# Shaping a minibinder against MobB

The starting design is a 68-residue minibinder with three strands and a helix. It sits against MobB, a molybdopterin-guanine dinucleotide biosynthesis protein from Bacillaceae. Every structure and binding outcome here is a computer prediction, not a measurement.

Target: MKIVQIVGYKNSGKTTLTQDLINYFSNKGVKVASLKNHGHGGAPVGIENTDSEKHQRAGSLIAGVIGENRLQLSHLEQWNIEDILTIYQTLKVEVLFLEGFKKLEYPKIVLLKDEKDMRLLEDITSIIAVVTNKKLHIERNDIPIFDKSDSIQVCDWLGHMLEVGKI

Starting binder: MDSIQTFILDIFQGGNYMEIILRVLNHKDGTSTVHMEMKTNSKDYGEIAAELAKALESIAERQRKKSQ

Folding the sequences together gives this model.
Amino acid sequence: MKIVQIVGYKNSGKTTLTQDLINYFSNKGVKVASLKNHGHGGAPVGIENTDSEKHQRAGSLIAGVIGENRLQLSHLEQWNIEDILTIYQTLKVEVLFLEGFKKLEYPKIVLLKDEKDMRLLEDITSIIAVVTNKKLHIERNDIPIFDKSDSIQVCDWLGHMLEVGKI
Amino acid sequence: MDSIQTFILDIFQGGNYMEIILRVLNHKDGTSTVHMEMKTNSKDYGEIAAELAKALESIAERQRKKSQ
């Protein structure tokens, strides 16, 4: 399974680029997926108070299937990215896009909306490409720099890089 | 107070689509409760549920080995 991160600040076009990449690979018959963190907090609706959860807090690890397209797993240690990746691997996903998660060290396509975003290049690792407005000057000769309007060029480039094993 | 992290897992191949909404309830004692909901245009719910159950079994086995 090949993993690529799509990284950028709010309103940098992460979701749009991720959708373009998914469409590109999916239309080629590749099993492609994305992961995004929708958020933290909020009031849990009924999850905390399930009879299954209450019984399972006695220190047992349990996996279960709740019908109608629902699964519940209780009494695990803190879930991490490896646990989530196991889902994709079991489902035989070939290409996975992580939307965000900038502290991870997978290859990253970085989106820069404007000059204020350029400090992001200093804060993250494993940058393989930059997508930005052509008005921004990026002094990098080691990686491709694409215009935000050139999504098909990004898709073709990434498809080649994954095929030849450079990512 | 407990917290919830919500992850959206979208999976595509050709005209086939599946979305998994993964909700992780993190308890104060360091344990978690995980809830999955699936939406799909596939008629093969049973096969997909079996694959997801295999994924959960693999996760549970890995965590069991860590606790030994």
């Amino acid at each position: 399974m090949k993993i690529v991160q799509i990284v950028g600040y709010k309103n940098s076009g992460k979701t749009t680029l991720t959708q373009d990449l998914i469409n590109y690979f999916s239309n080629k018959g590749v099993k492609v997926a994305s992961l995004k963190n929708h958020g933290h907090g909020g009031a849990p609706v009924g999850i905390e108070n399930t009879d299954s959860e209450k019984h399972q807090r006695a220190g047992s690890l349990i996996a279960g299937v709740i019908g109608e397209n629902r699964l519940q797993l209780s009494h695990l240690e803190q879930w991490n990215i490896e646990d989530i990746l196991t889902i994709y691997q079991t489902l035989k996903v070939e290409v996975l896009f992580l939307e965000g998660f900038k502290k991870l060290e997978y290859p990253k396509i970085v989106l820069l909306k404007d000059e204020k975003d350029m400090r992001l290049l200093e804060d993250i690792t494993s940058i393989i490409a930059v997508v930005t407005n052509k008005k921004l000057h990026i002094e990098r000769n080691d990686i491709p720099i694409f215009d935000k309007s050139d999504s098909i060029q990004v898709c073709d480039w990434l498809g080649h890089m994954l095929e030849v094993g450079k990512i | 107070m407990d917290s919830i992290q919500t992850f959206i897992l979208d999976i595509f191949q050709g005209g086939n689509y599946m979305e998994i909404i993964l909700r992780v309830l993190n308890h104060k004692d360091g344990t978690s409760t995980v809830h999955m909901e699936m939406k799909t245009n596939s008629k093969d719910y049973g096969e997909i549920a079996a694959e997801l159950a295999k994924a959960l079994e693999s996760i549970a086995e890995r965590q069991r080995k860590k606790s030994q």

The binder's first strand pairs with the target strand running from Val32 to Gly39, and its third strand pairs with target Asn69 to Leu76. Side chains from the strands and helix cover a hydrophobic patch around target Trp79, Ile87 and Leu91.

Each trial mutates the current lead, initially this design. Below, target residues are labelled as such, and all others belong to the binder.

## The strands

Q: What happens to predicted affinity when Leu9Phe + Ile20Val + Leu22Pro enters the binder?

A: It falls sharply, and no reliable pose emerges. In the lead, Leu9 nestles against target Leu35, Ile87 and Tyr88, Leu22 meets target Trp79 and Ile84, and Ile20 only grazes the surface. Proline lacks the backbone NH used in strand pairing, making it a suspect, though phenylalanine could also crowd the patch.

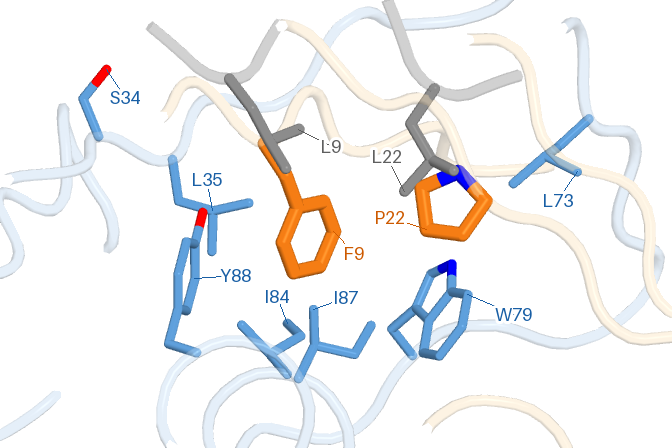
Leu9Phe and Leu22Pro near target Leu35, Trp79 and Ile87, with old side chains gray, new ones orange and target residues blue. Here and below, any dashes link polar atoms that lie close in one sampled model; some don't hold up in repeat predictions, and the text doesn't count them.

Q: Is Ile8Glu + Met36Leu + Lys66Arg predicted to bind worse?

A: No, about equally. Glu8 replaces packing against target His38 with a hydrogen bond. Leu36 keeps its backbone pairing but gives up methionine's side-chain contacts with target Leu71 and Ile87. Position 66 stays peripheral, and the lead is unchanged.

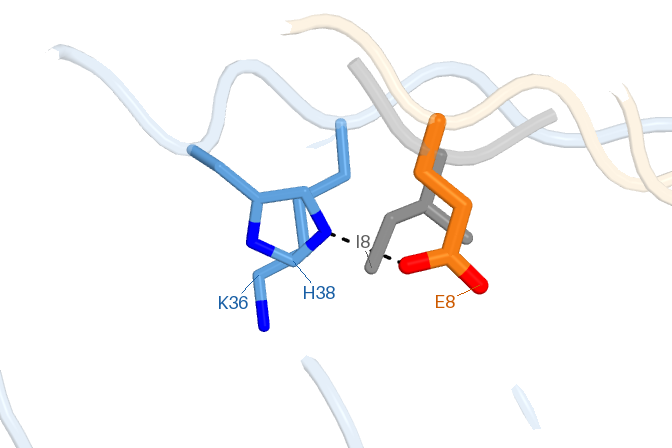
Ile8Glu beside target Lys36 and His38.

Q: Would you expect Phe7Tyr + Ile8Thr + His35Leu to help the binder engage?

A: No, predicted engagement seems unaffected. Tyr7 fills the same site as phenylalanine, among target Leu35, Asn37, Ile84 and Phe101. Thr8 hydrogen-bonds to target His38, while position 35 shifts from target Ile47 to Arg70 and Gln72. None is carried forward.

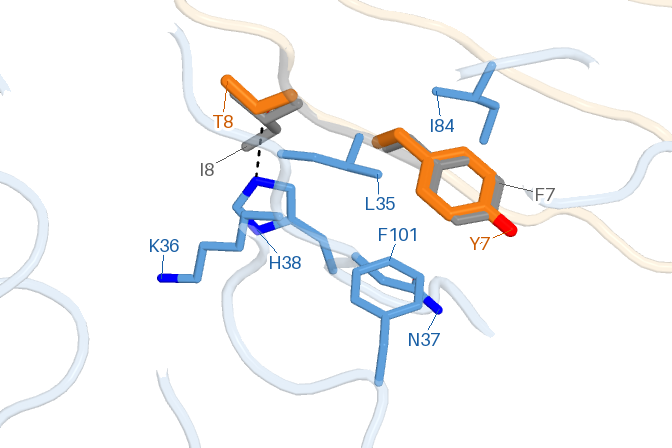
Phe7Tyr and Ile8Thr with target Leu35, His38, Ile84 and Phe101.

## The third strand and the helix

Q: How does modelled affinity respond to Asp2Ile + His35Tyr + Leu52Arg?

A: It falls. Position 2 makes no lasting contact either way, and Tyr35 leaves target Ile47 for Gln72. Arg52 abandons leucine's packing against target Leu71 and Leu91 and hydrogen-bonds to the backbone of target Glu68. That lost hydrophobic cover is a plausible cost.

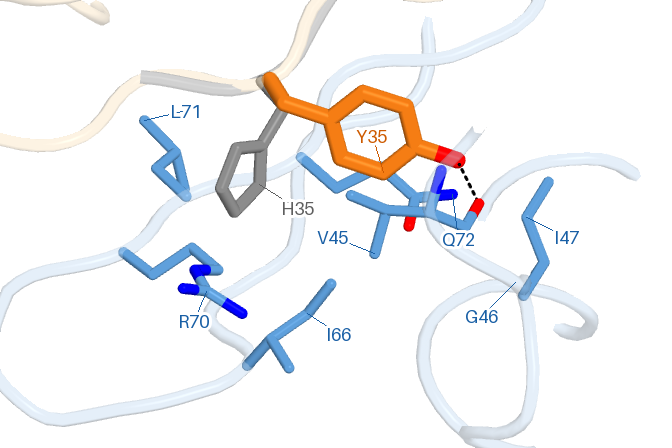
His35Tyr near target Ile47, Arg70 and Gln72.

Q: Is the Phe7Tyr + Ser32Leu + Lys66Arg variant expected to bind worse?

A: No, better, and it becomes the current lead. Leu32 keeps serine's backbone bonds to target His75 and Leu76, and adds packing along target Leu76 to Trp79. Tyr7 preserves the old contacts, and Arg66 remains marginal. Both appeared in neutral trials, so Leu32 is the likeliest contributor, although it is never tested alone.

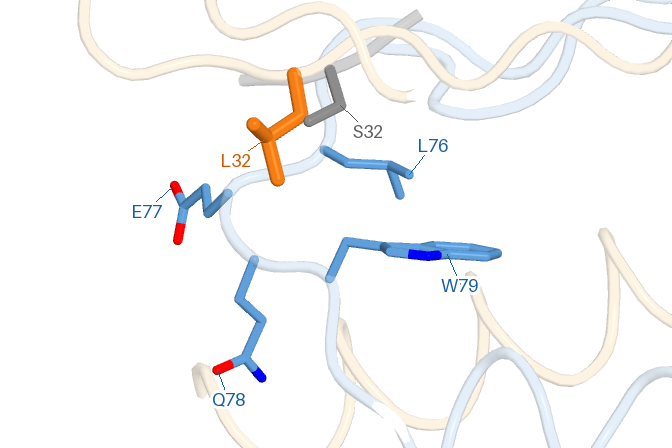
Ser32Leu against target Leu76, Glu77, Gln78 and Trp79.

Q: Should His35Ile + Met36Leu + Gln63Ser help engagement?

A: No, it is predicted to hinder it severely, leaving no dependable pose. In the lead, His35 rests on target Arg70, Met36 pairs with target Leu71, and Gln63 hydrogen-bonds to the backbone of target Gln78. Serine may be too short for that bond, but the individual effects cannot be separated.

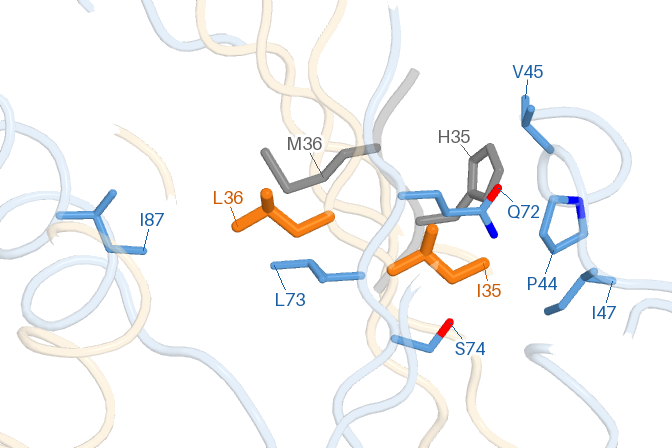
His35Ile and Met36Leu near target Ile47, Gln72 and Ile87.

Q: What does Ile8Glu + His35Leu + Arg62Glu do to computed affinity?

A: It drops steeply, and the binder finds no convincing placement. The first two mutations each appeared in neutral trials, which casts suspicion on Glu62. Arg62 forms a salt bridge with target Asp83 and a hydrogen bond with target Thr86, so glutamate would probably turn attraction into repulsion.

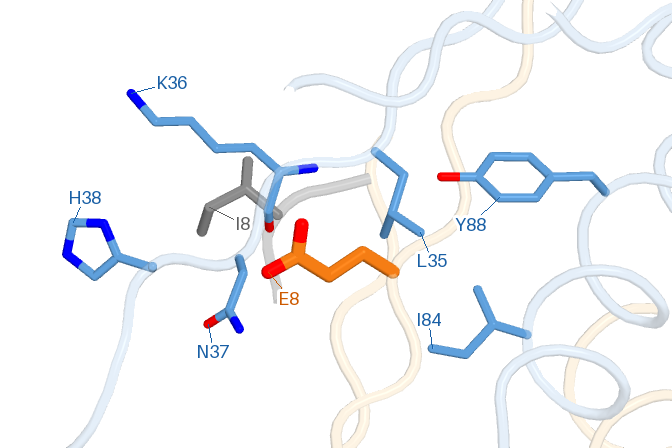
Ile8Glu, overlaid on the earlier design's pose, near target Lys36 and His38.

## Around the hydrophobic patch

Q: Is Tyr7Leu + Leu9Gln + Leu52Met predicted to bind worse?

A: Yes, much worse, with no trustworthy pose. All three original side chains cover hydrophobic target surface. Leu7 removes the ring beside target Phe101, Gln9 brings a polar amide to the site by target Ile87, and Met52 reshapes the contact with target Leu71 and Leu91. Any of these could contribute.

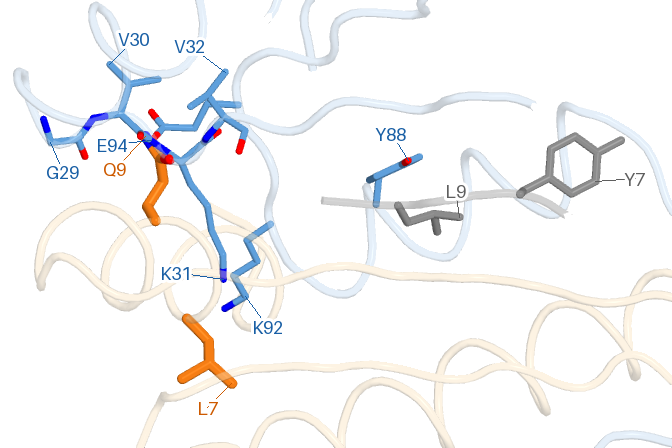
Tyr7Leu and Leu9Gln, overlaid on the earlier design's pose, with target Lys31, Val32 and Tyr88.

Q: Would you expect Leu25Phe + Met36Gln + Leu56Trp to help?

A: No, it should hinder engagement badly, and the modelled pose is unreliable. In the lead, Leu25 touches target Ile47, and Leu56 fits against target Leu71 and Leu73. Larger rings may not fit there, while Gln36 adds polarity beside the same hydrophobic patch.

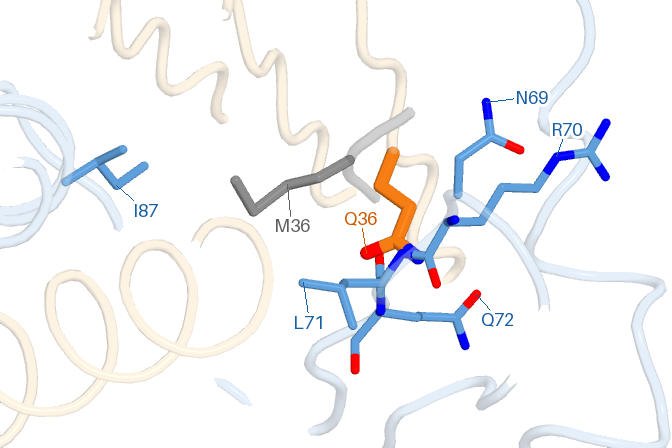
Met36Gln, overlaid on the earlier design's pose, near target Leu71 and Ile87.

Q: What happens to predicted affinity with Val34Tyr + Met36Tyr + Gln63Trp?

A: It falls a long way. Trp63 leaves target Gln78 and gains contacts with target Leu71, Leu73, Trp79 and Asp83, but the whole binder shifts. Tyr34 and Tyr36 lose the backbone pairing of their predecessors, as does Leu32. The added bulk apparently pries the third strand out of place.

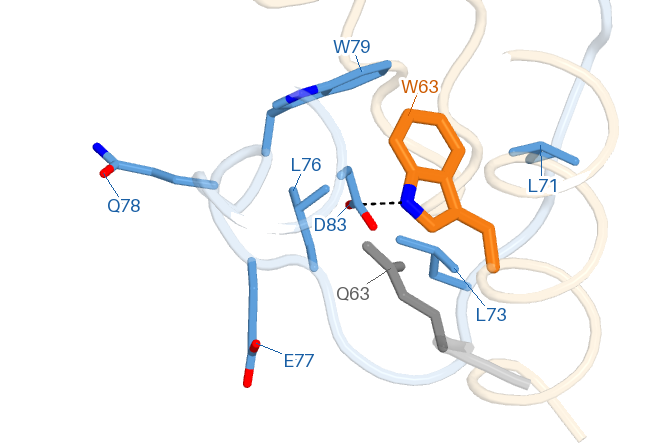
Gln63Trp among target Leu71, Leu73, Trp79 and Asp83.

Q: Is the Met36Leu + Glu51Tyr + Ala60Leu variant expected to bind worse?

A: Yes, worse. Leu36 picks up packing against target Leu71 and Ile87, Tyr51 retains glutamate's contact with target Leu91, and Leu60 reaches beyond target Leu61 to Ala63 and Leu73. Yet Tyr45, Leu52 and Ile59 each lose a contact, suggesting that larger side chains unsettle the helix.

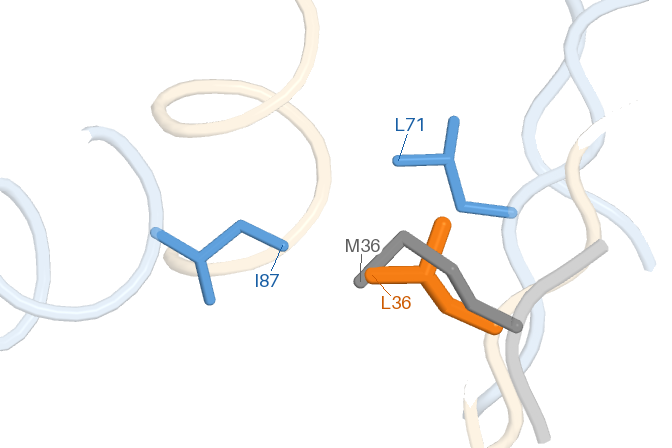
Met36Leu beside target Leu71 and Ile87.

## The first strand and the helix face

Q: Would Gln5Glu + Ile8Glu + Met18Ile help the binder engage?

A: Yes, it is predicted to help, and this becomes the current lead. Glu5 trades glutamine's hydrogen bonds to target Asn37 and Gly39 for packing against target His40. Glu8 hydrogen-bonds to target His38, and Ile18 loses methionine's contact with target Leu91. Acidic groups may suit these histidines, but Glu8 also appeared in neutral and losing variants, and the contacts do not clearly explain the gain.

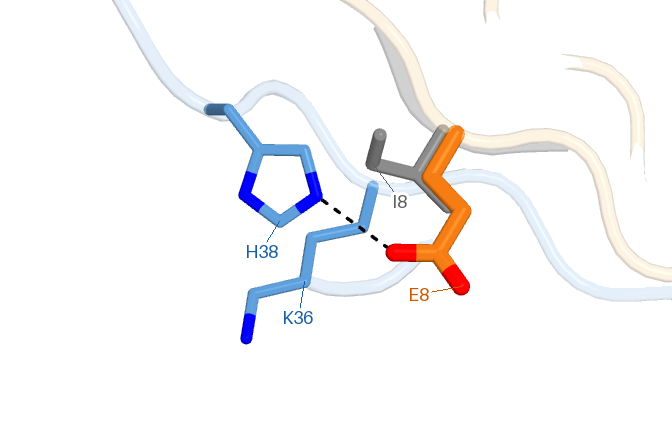
Ile8Glu with target Lys36 and His38.

Q: Where does modelled affinity go with Glu37Val + Glu51Ala + Ala55Phe?

A: Far down. Val37 still touches target Arg70 but has no charge to complement it. Ala51 adds target Ile87 and Thr90 to its contacts, while Phe55 reaches away from target Thr90 toward Asp83 and Ile84. Backbone bonds from Ile4, Thr6 and Gly14 disappear, so repacking the helix may disturb the first strand.

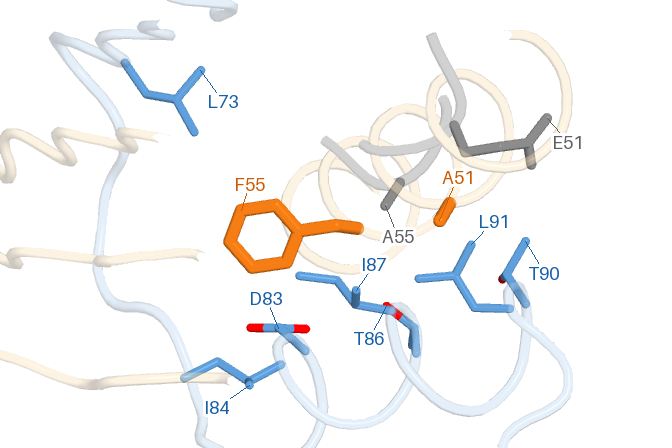
Ala55Phe and Glu51Ala by target Asp83, Ile87, Thr90 and Leu91.

## Target Arg70 and the interface edges

Q: Is His27Lys + His35Asp + Arg66Lys predicted to bind worse?

A: No, about equally, so the lead stays. Asp35 adds a salt bridge with target Arg70 and a hydrogen bond with target Gln72, and Lys66 pairs with target Glu82. However, position 27 lets go of target Asn49, and Glu37 no longer rests on target Arg70. Gains and losses may cancel.

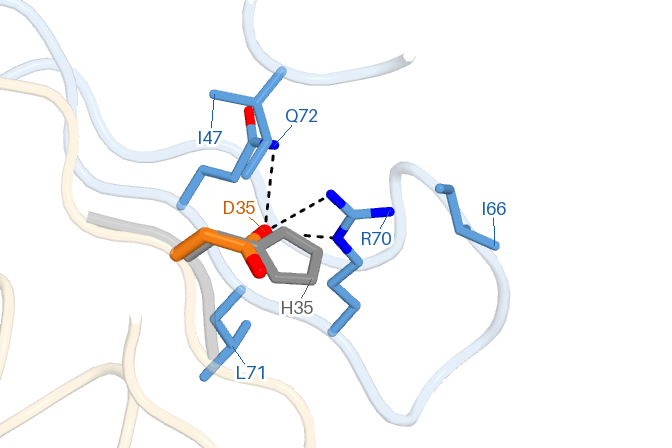
His35Asp with target Ile47, Arg70 and Gln72.

Q: Would you expect His27Gln + Glu37Gln + Arg64Ile to improve engagement?

A: No, the prediction is far poorer, with no credible pose. The original residues touch target Asn49, Arg70 and Leu61, respectively. This trial again removes the negative charge at position 37, hinting that it matters, though the other mutations cloud that inference.

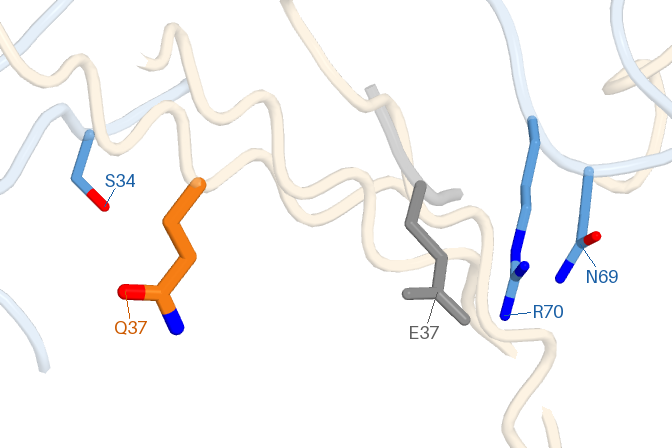
Glu37Gln, overlaid on the earlier design's pose, near target Asn69 and Arg70.

Q: What happens to computed affinity with Phe12Tyr + His35Glu + Leu56Ile?

A: It falls. Tyr12 keeps phenylalanine's contacts with target Ile22 and Val32. Glu35 forms a salt bridge with target Arg70 but leaves target Ile47, and Ile56 holds target Leu73 while losing Leu71. Thinner packing may outweigh the new charge pair.

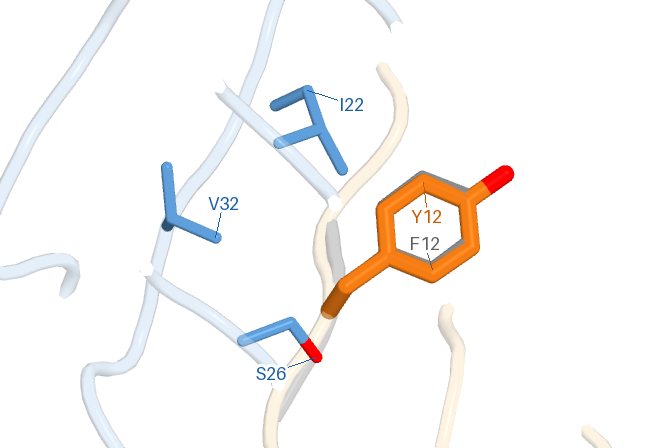
Phe12Tyr beside target Ile22, Ser26 and Val32.

Q: Is the Ile4Leu + Leu52Phe + Ala55Ser variant expected to bind worse?

A: Yes, far worse. Leu4 keeps the backbone bond to target Gly41 but loses packing against target Ala43 and Pro44. Phe52 swaps target Leu91 for Ile87, and Ser55 puts a hydroxyl where alanine met target Ile87 and Thr90. Each change plausibly loosens the fit.

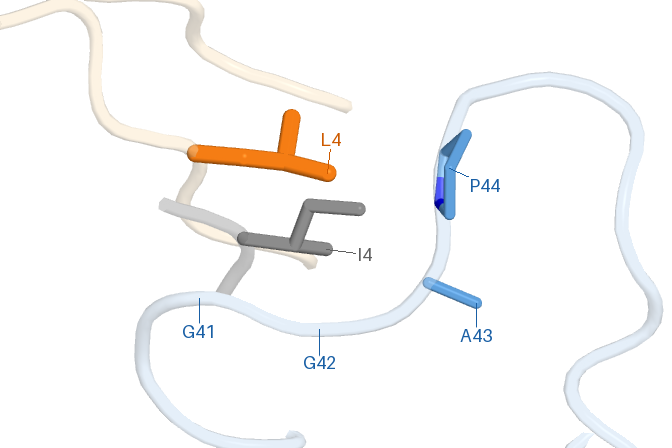
Ile4Leu along target Gly41, Ala43 and Pro44.

## What MobB wants from a binder

The best design carries Gln5Glu + Phe7Tyr + Ile8Glu + Met18Ile + Ser32Leu + Lys66Arg. It is predicted to bind far better than the start, with a confidently modelled interface.

Final binder: MDSIETYELDIFQGGNYIEIILRVLNHKDGTLTVHMEMKTNSKDYGEIAAELAKALESIAERQRKRSQ

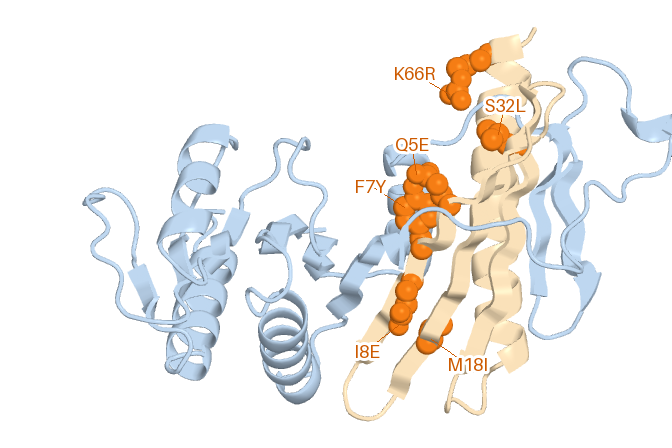
The final complex, with the target pale blue, the binder pale orange and side chains changed from the start as orange spheres.

The predictions favor intact backbone pairing along the binder's first and third strands, supported by well-fitted hydrophobic side chains. That means an aromatic ring at position 7, leucine at 9, 32, 52 and 56, isoleucine at 4, and compact Val34 and Ala55.

Among polar residues, they favor Arg62 facing target Asp83, Glu37 near target Arg70, and Gln63 reaching target Gln78. Glutamates at 5 and 8 sit well beside the target's histidines, whereas extra salt bridges from position 35 bring no net predicted gain.

They argue against proline within a strand, polar groups in the hydrophobic patch, charge reversal at 62, and bulky rings at 34, 36, 55 or 56. Because every trial combines mutations, these preferences remain inferences about each position.